Q: What surface does this minibinder cover on its target, a DUF3293 domain-containing protein from Deinococcus?

A: It lies across helices, strands and loops where hydrophobic side chains sit among arginines. All structures and effects on binding here are computed estimates, with no experimental test behind them.

Q: The target sequence is: MPDGVPDLGAAFLGSSYGRAGERLWLYVDGPGVLPGWSAPGGRWGIVTAWNPGGAQAGSAENDTAQTRLTGRVQGWSPLSGFNGDGGWREDTLILRGVPLREAARLGRQFGQAAILWGVGRRAALVWLDGPPFSEGLRIERLWLRRADSPGTADCGYTAGL

The 68-residue starting binder is: MTRKELREAVEKLKKGEDVDLEKLFDEADLYVDSKTNKLYIFSEDVDVDFSFKVTPELKKKVLKAYNK

Here is the predicted structure of the unmutated complex.
Amino acid sequence: MPDGVPDLGAAFLGSSYGRAGERLWLYVDGPGVLPGWSAPGGRWGIVTAWNPGGAQAGSAENDTAQTRLTGRVQGWSPLSGFNGDGGWREDTLILRGVPLREAARLGRQFGQAAILWGVGRRAALVWLDGPPFSEGLRIERLWLRRADSPGTADCGYTAGL
Amino acid sequence: MTRKELREAVEKLKKGEDVDLEKLFDEADLYVDSKTNKLYIFSEDVDVDFSFKVTPELKKKVLKAYNK
């Protein structure tokens, strides 16, 4: 059992998001920061094909799925990124200009429990409903911010130094 | 779509009148929040962030279009 991951919600809220040179965290209180991948008011999404359902998959399986996702998203000018919390990491694609519906569709098509979507400084943790996807979205409206405590390790950011 | 046009579409949705949902999804971001049963309609271009509670009929239409 992974330590510090009592449920999937806590794992996502404890994770950092973004690129190697820009790690951001989710906070309930604003204002956030404008991520470097977004124009003010620009739509963005953070999606992955790794670890469907939040369950760790093998590296070959993850690489194959990510290649398929990469082919699907070329129209959104994707940037390479990753999510992580110091105990895990998954590669992501940061999509630019992507509408919420399209980002959610991608996440569902690749079996993801959640995606991150946003507009400028605002973020939404978008839960993709379990089977069947018929009751709407569970969305937590949040902000991206830099960490308040600079000493906290996270596997993606710490490993990328 | 202008701010006025988007507001008119929202008012039609509230009244249960026919609205081109595919066009609305192209022009704005829509979702139903499963906790609150509210439809959110958001557009950065015209600074719109509306929400209202959905009827079961409207929810079904929106979710059908959303899940296509």

What happens with the binder mutations Val32Trp/Glu44Asp?

A: Val32, in the binder's first strand, makes a backbone hydrogen bond with target Leu137, and loop residue Glu44 rests against target Gly41 and Val119. The pair is predicted to leave binding about unchanged, so the start remains the working design. Trp32 keeps the backbone bond and reaches target Glu135, while Asp44 stays by Val119 and bonds to the Gly41 backbone. Contacts lost elsewhere may offset these gains.

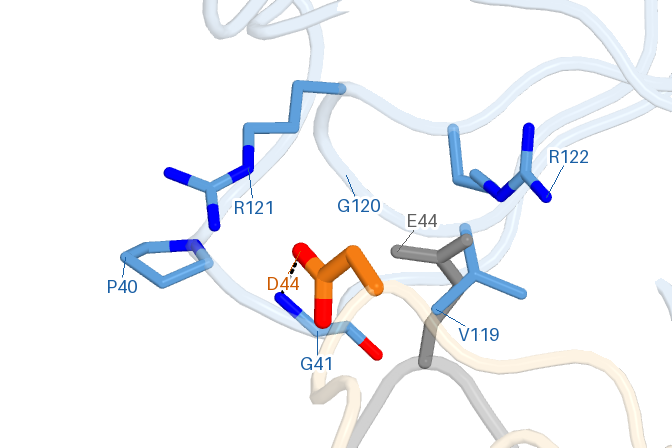
Glu44Asp is shown near target Gly41, Val119 and Arg121, with the old side chain gray, the new one orange and target residues blue. These views use one predicted model apiece and draw its polar contacts as dashes; some don't hold up in repeat predictions, and the text doesn't count them.

Q: What about Tyr66Trp, in the binder's third helix?

A: Tyr66 lies against target Arg101 and Leu137. The mutation is predicted to boost binding greatly, and this becomes the working design. Trp66 keeps those neighbors and adds target Leu100 and Phe133, so its larger ring probably fills this hydrophobic patch more completely.

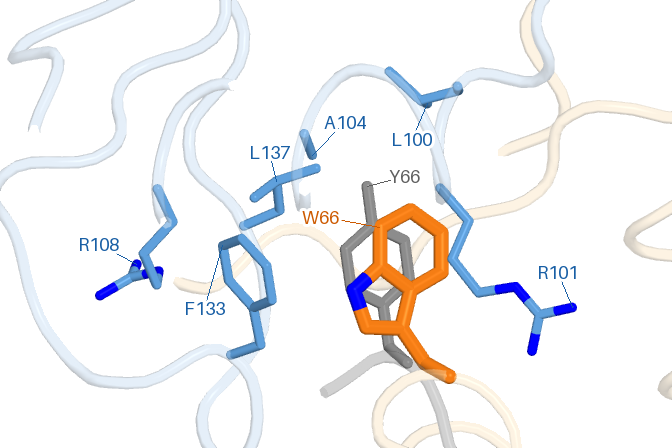
Tyr66Trp is shown among target Leu100, Arg101, Phe133 and Leu137.

Q: How does Tyr31Arg fare?

A: Tyr31, on the first strand, touches target Leu100, Leu137 and Ile139. Arginine is expected to hurt badly and is not kept. The binder cannot be placed reliably, so its new contacts are unknown, but a charge plausibly suits these nonpolar neighbors poorly.

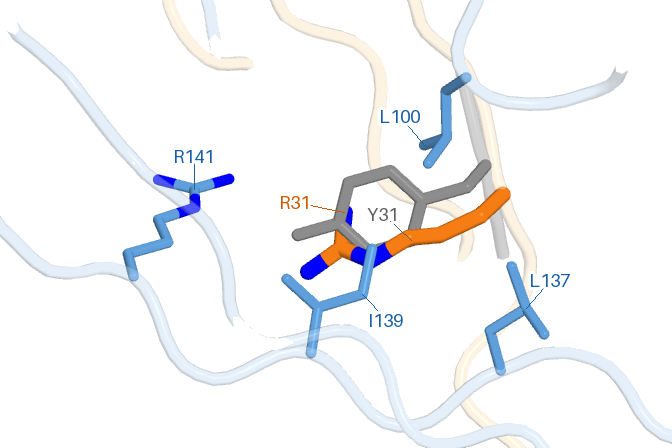
Tyr31Arg appears with target Leu100, Leu137, Ile139 and Arg141.

Q: And Ser34Tyr, in the loop after that strand?

A: Ser34 touches target Gly136 and Leu137, pairing backbones with the latter. Predicted binding stays about level, so serine remains. Tyr34 preserves these interactions and extends to target Pro131 and Arg138; the contacts do not explain why this brings no gain.

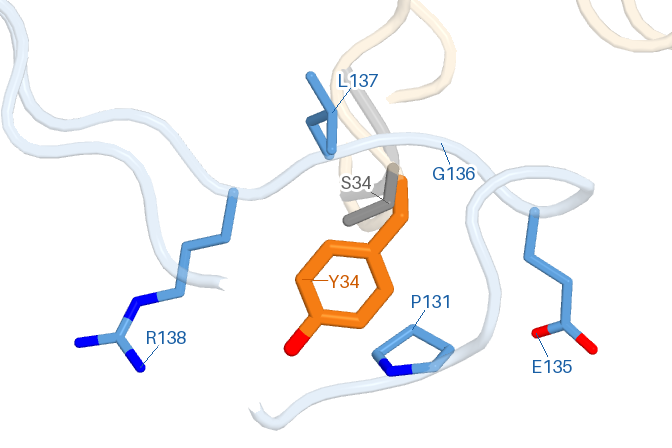
Ser34Tyr is drawn beside target Pro131, Gly136, Leu137 and Arg138.

Q: What does Asp29Leu do?

A: Asp29, in the loop before the first strand, forms a salt bridge with target Arg43, hydrogen-bonds to the target's Leu100 backbone, and touches Leu100 and Trp117. Leucine is predicted to diminish binding sharply and is dropped. It retains only the Trp117 contact. Although similar in size, it lacks the carboxylate that seems to anchor this loop.

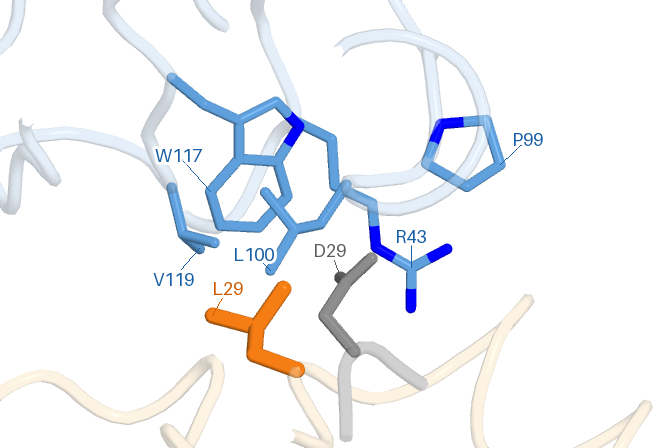
Asp29Leu is shown with target Arg43, Leu100 and Trp117.

Q: What about Asp29Met?

A: This replaces the same aspartate beside target Arg43, Leu100 and Trp117. It too is expected to hurt greatly, so Asp29 stays. Met29 touches both Leu100 and Trp117 but makes neither the salt bridge nor the hydrogen bond, suggesting that nonpolar contact cannot substitute for them.

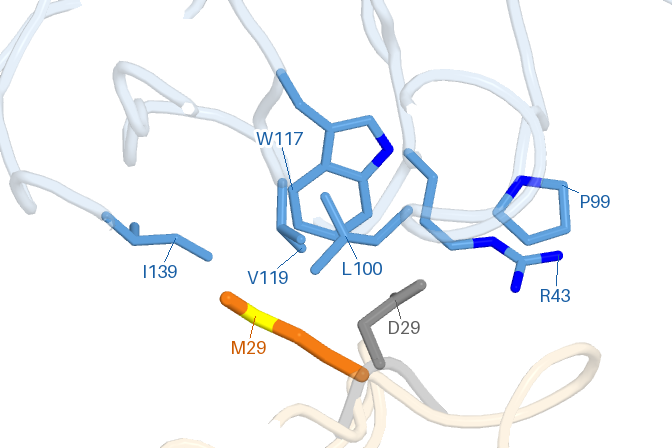
Asp29Met appears near target Arg43, Leu100, Trp117 and Ile139.

Q: What follows from Phe25Ile/Val46Lys?

A: Phe25, in the second helix, leans on target Arg101 and bonds through its backbone to target Arg43; loop residue Val46 has no lasting target contact. The pair is predicted to boost binding, and both mutations enter the working design. Ile25 still meets Arg101, while Lys46 finds no steady partner in this model. Binder Asp26 gains a salt bridge to Arg101, and the Trp66 backbone bonds to it too. A better fit around that arginine may be responsible, though neither mutation can be credited alone.

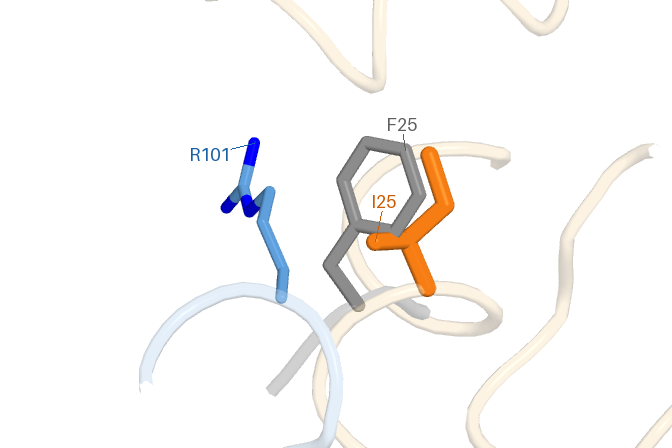
Phe25Ile is drawn next to target Arg101.

Q: How about Ser34Ile/Asn67Lys?

A: Ser34 now touches target Glu135 and Gly136 and bonds to the Leu137 backbone, while Asn67, in the third helix, meets target Phe133. Little change in binding is expected, and the working design stands. Ile34 adds contact with target Leu137 and Arg138, and Lys67 trades Phe133 for a backbone bond to target Arg105. Binder Asp49 loses its salt bridge to target Arg141, so gains and losses may cancel.

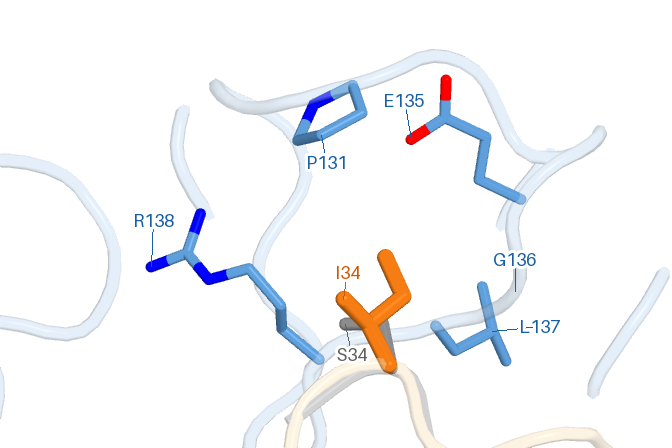
Ser34Ile is shown alongside target Glu135, Gly136, Leu137 and Arg138.

Q: And Ser34Val by itself?

A: The serine again starts against target Glu135 and Gly136, bonded to Leu137. Valine is expected to help and joins the working design. It keeps the backbone pairing and adds contact with target Leu137 and Arg138, while binder Glu44 gains a bond to the target's Arg121 backbone. Tyrosine and isoleucine reach these neighbors too, so valine's compact shape may matter, although isoleucine's effect cannot be separated from Asn67Lys.

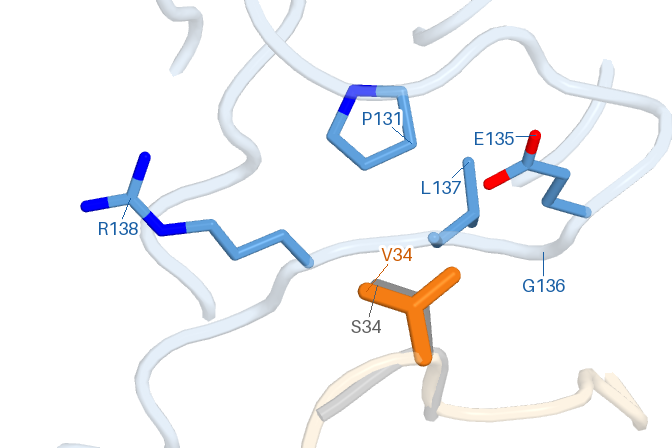
Ser34Val appears beside target Glu135, Gly136, Leu137 and Arg138.

Q: What is the effect of Glu22Asp/Asn67Lys?

A: Glu22, in the second helix, forms a salt bridge with target Arg101; Asn67 touches target Phe133 and bonds to its backbone. Together the mutations are predicted to diminish binding, and neither is kept. Asp22 loses the bridge, probably because it is shorter. Lys67 leaves Phe133, touching target Ser134 and bonding through its backbone to target Arg105. Either loss could contribute.

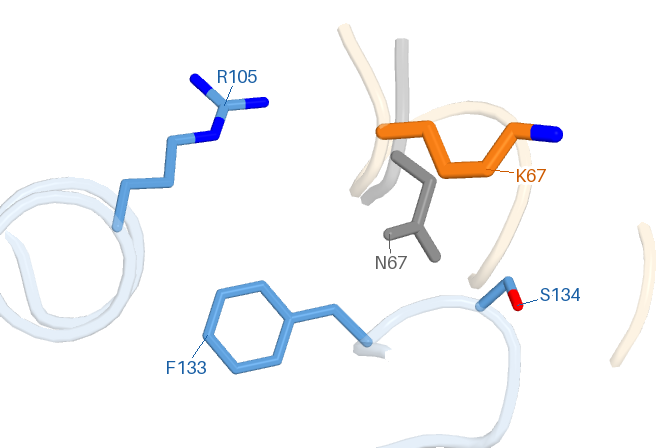
Asn67Lys is drawn with target Arg105, Phe133 and Ser134.

Q: How does Asp26Trp compare?

A: Asp26, also in the second helix, has a salt bridge to target Arg101 and a backbone bond to target Arg43. Predicted binding is much the same, so aspartate stays. Trp26 keeps the backbone bond and settles against target Trp76, Pro99 and Glu102, which may compensate for the missing bridge.

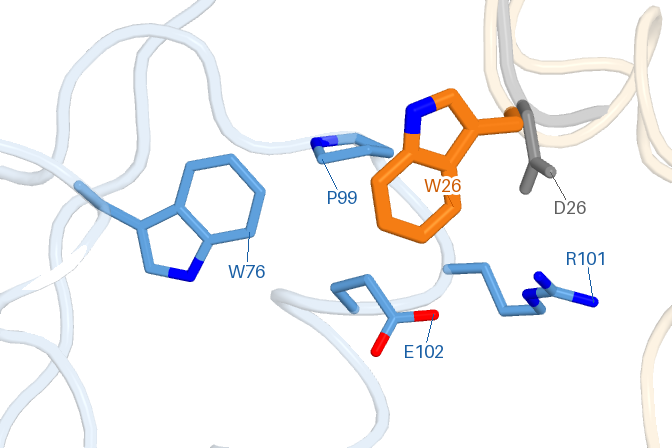
Asp26Trp is shown near target Trp76, Pro99, Arg101 and Glu102.

Q: What about Glu22Tyr/Leu63His?

A: Glu22 pairs with target Arg101, and Leu63, in the third helix, rests on target Ser134 and Glu135. This combination is expected to hurt severely and is set aside. Neither new residue holds a steady target contact, and binder Tyr31 loses a hydrogen bond to target Arg141. Loosening both helices is a plausible cause, but each mutation's share is unclear.

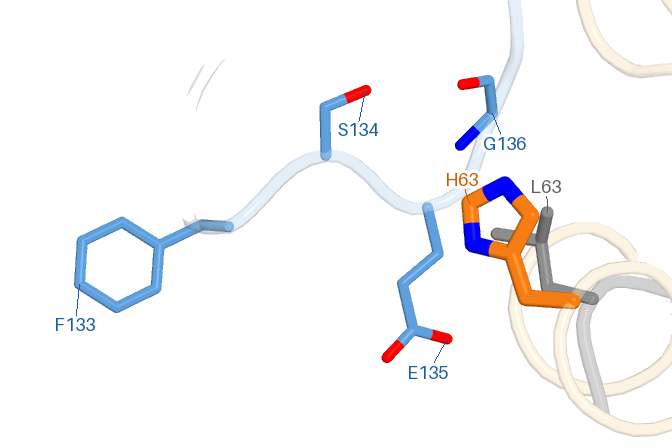
Leu63His appears with target Phe133, Ser134, Glu135 and Gly136.

Q: What happens with Asp29Trp?

A: Asp29 sits against target Arg43, Leu100 and Trp117, with its salt bridge and hydrogen bond in place. Tryptophan is predicted to diminish binding greatly and is not adopted. It touches target Trp117, Val119, Arg122, Ala124 and Arg141 but leaves Arg43 and Leu100. As with leucine and methionine, losing the polar anchor probably dominates.

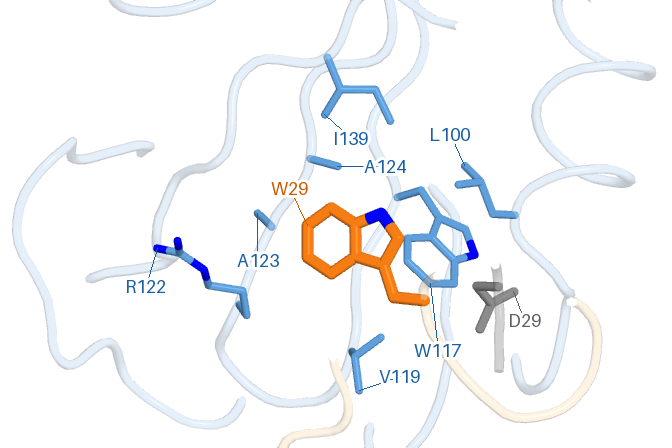
Asp29Trp is drawn among target Trp117, Val119, Arg122 and Ala124.

Q: And Tyr40Glu, on the second strand?

A: Tyr40 lies against target Arg141. The mutation is expected to be roughly neutral for binding, leaving the working design as it is. Glu40 forms a salt bridge with the same arginine, apparently an even exchange for the ring's contact.

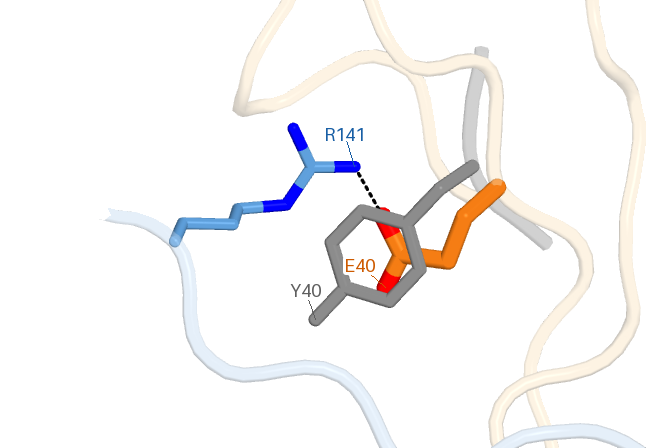
Tyr40Glu is shown beside target Arg141.

Q: How does the design with Asp29Gly/Trp66Tyr fare?

A: Asp29 engages target Arg43, Leu100 and Trp117, while the Trp66 ring meets target Arg101, Phe133 and Leu137. The pair is predicted to diminish binding steeply and is discarded. Gly29 only grazes Leu100 and Trp117, and Tyr66 no longer reaches Phe133. The single mutations at these positions suggest that both changes contribute.

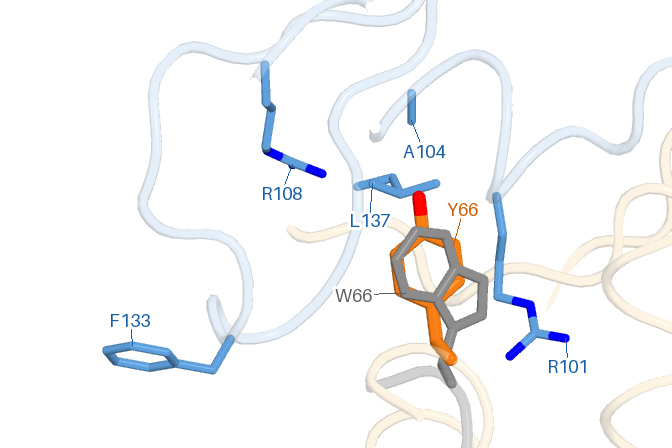
Trp66Tyr appears among target Arg101, Phe133 and Leu137.

Q: What does Val34Gln do?

A: Val34 contacts the target from Glu135 through Arg138. Glutamine is expected to hurt, so valine stays. Gln34 keeps the backbone pairing but no longer nestles against Leu137 or Arg138, perhaps because a flexible polar side chain fits that surface less snugly.

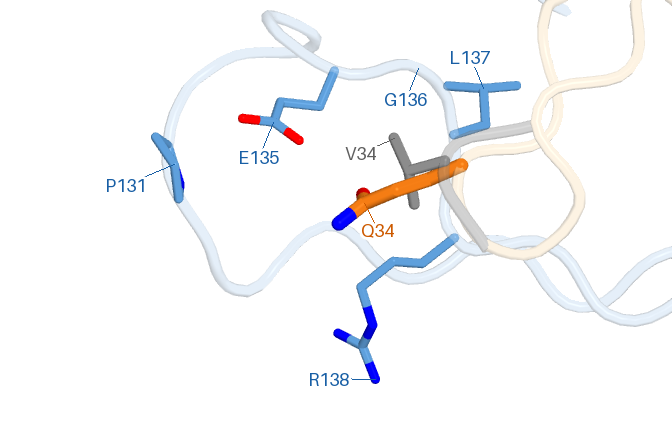
Val34Gln is drawn alongside target Glu135, Gly136, Leu137 and Arg138.

Q: And Ile25Arg?

A: Ile25 rests against target Arg101. The mutation is predicted to diminish binding and is not carried forward. Arg25 still touches Arg101 but brings a positive charge close to it, and binder Glu22 loses its salt bridge there. Repulsion is the likely reason.

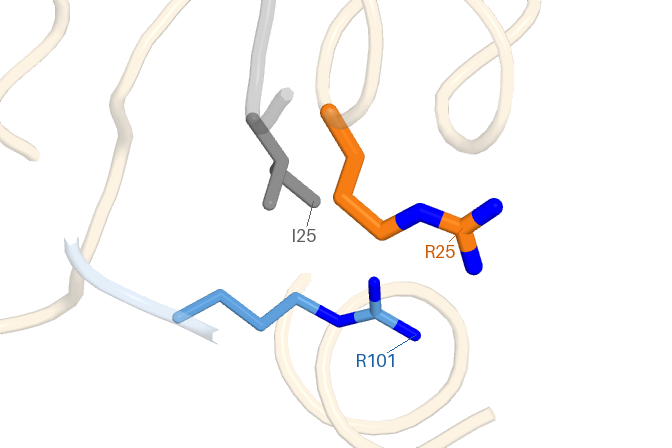
Ile25Arg is shown next to target Arg101.

Q: Which design comes out best overall?

A: The one carrying Phe25Ile/Ser34Val/Val46Lys/Tyr66Trp. These mutations together are predicted to boost binding greatly over the start, and the interface is modeled with confidence.

Its sequence is: MTRKELREAVEKLKKGEDVDLEKLIDEADLYVDVKTNKLYIFSEDKDVDFSFKVTPELKKKVLKAWNK

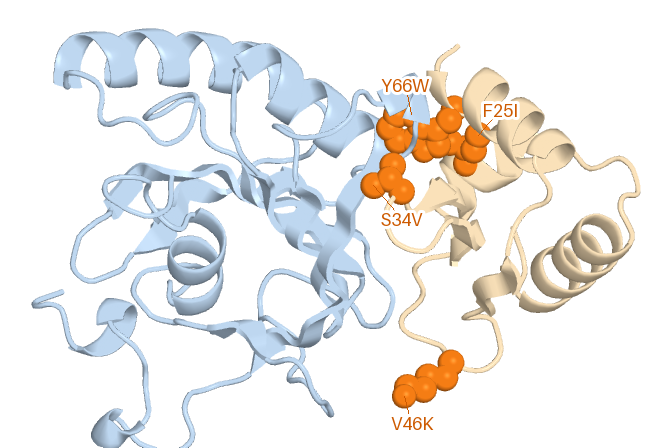
The whole complex shows the target in pale blue and the binder in pale orange, with side chains that differ from the start as orange spheres.

Q: What does this target want from a binder?

A: The predictions favor aromatic rings on the target's hydrophobic patch: binder Trp66 by target Phe133 and Leu137, and binder Tyr31 by target Leu100, Leu137 and Ile139. They strongly favor aspartate at binder position 29, bonded to target Arg43 and the Leu100 backbone. Binder positions 32 and 34 pair backbones with target Leu137, and compact, nonpolar valine does best at 34.

Around target Arg101, the favored arrangement is binder Glu22 with an uncharged residue at 25. Binder Leu63 also seems worth keeping, though the evidence for it and for Glu22 comes from paired mutations. Binder positions 26 and 40 look more forgiving, each accepting an acid or an aromatic ring.

The predictions argue against arginine at binder position 25 or 31, glutamine at 34, and hydrophobic replacements for Asp29. Extra contact alone is no promise of better predicted binding, especially when it costs that aspartate's polar interactions.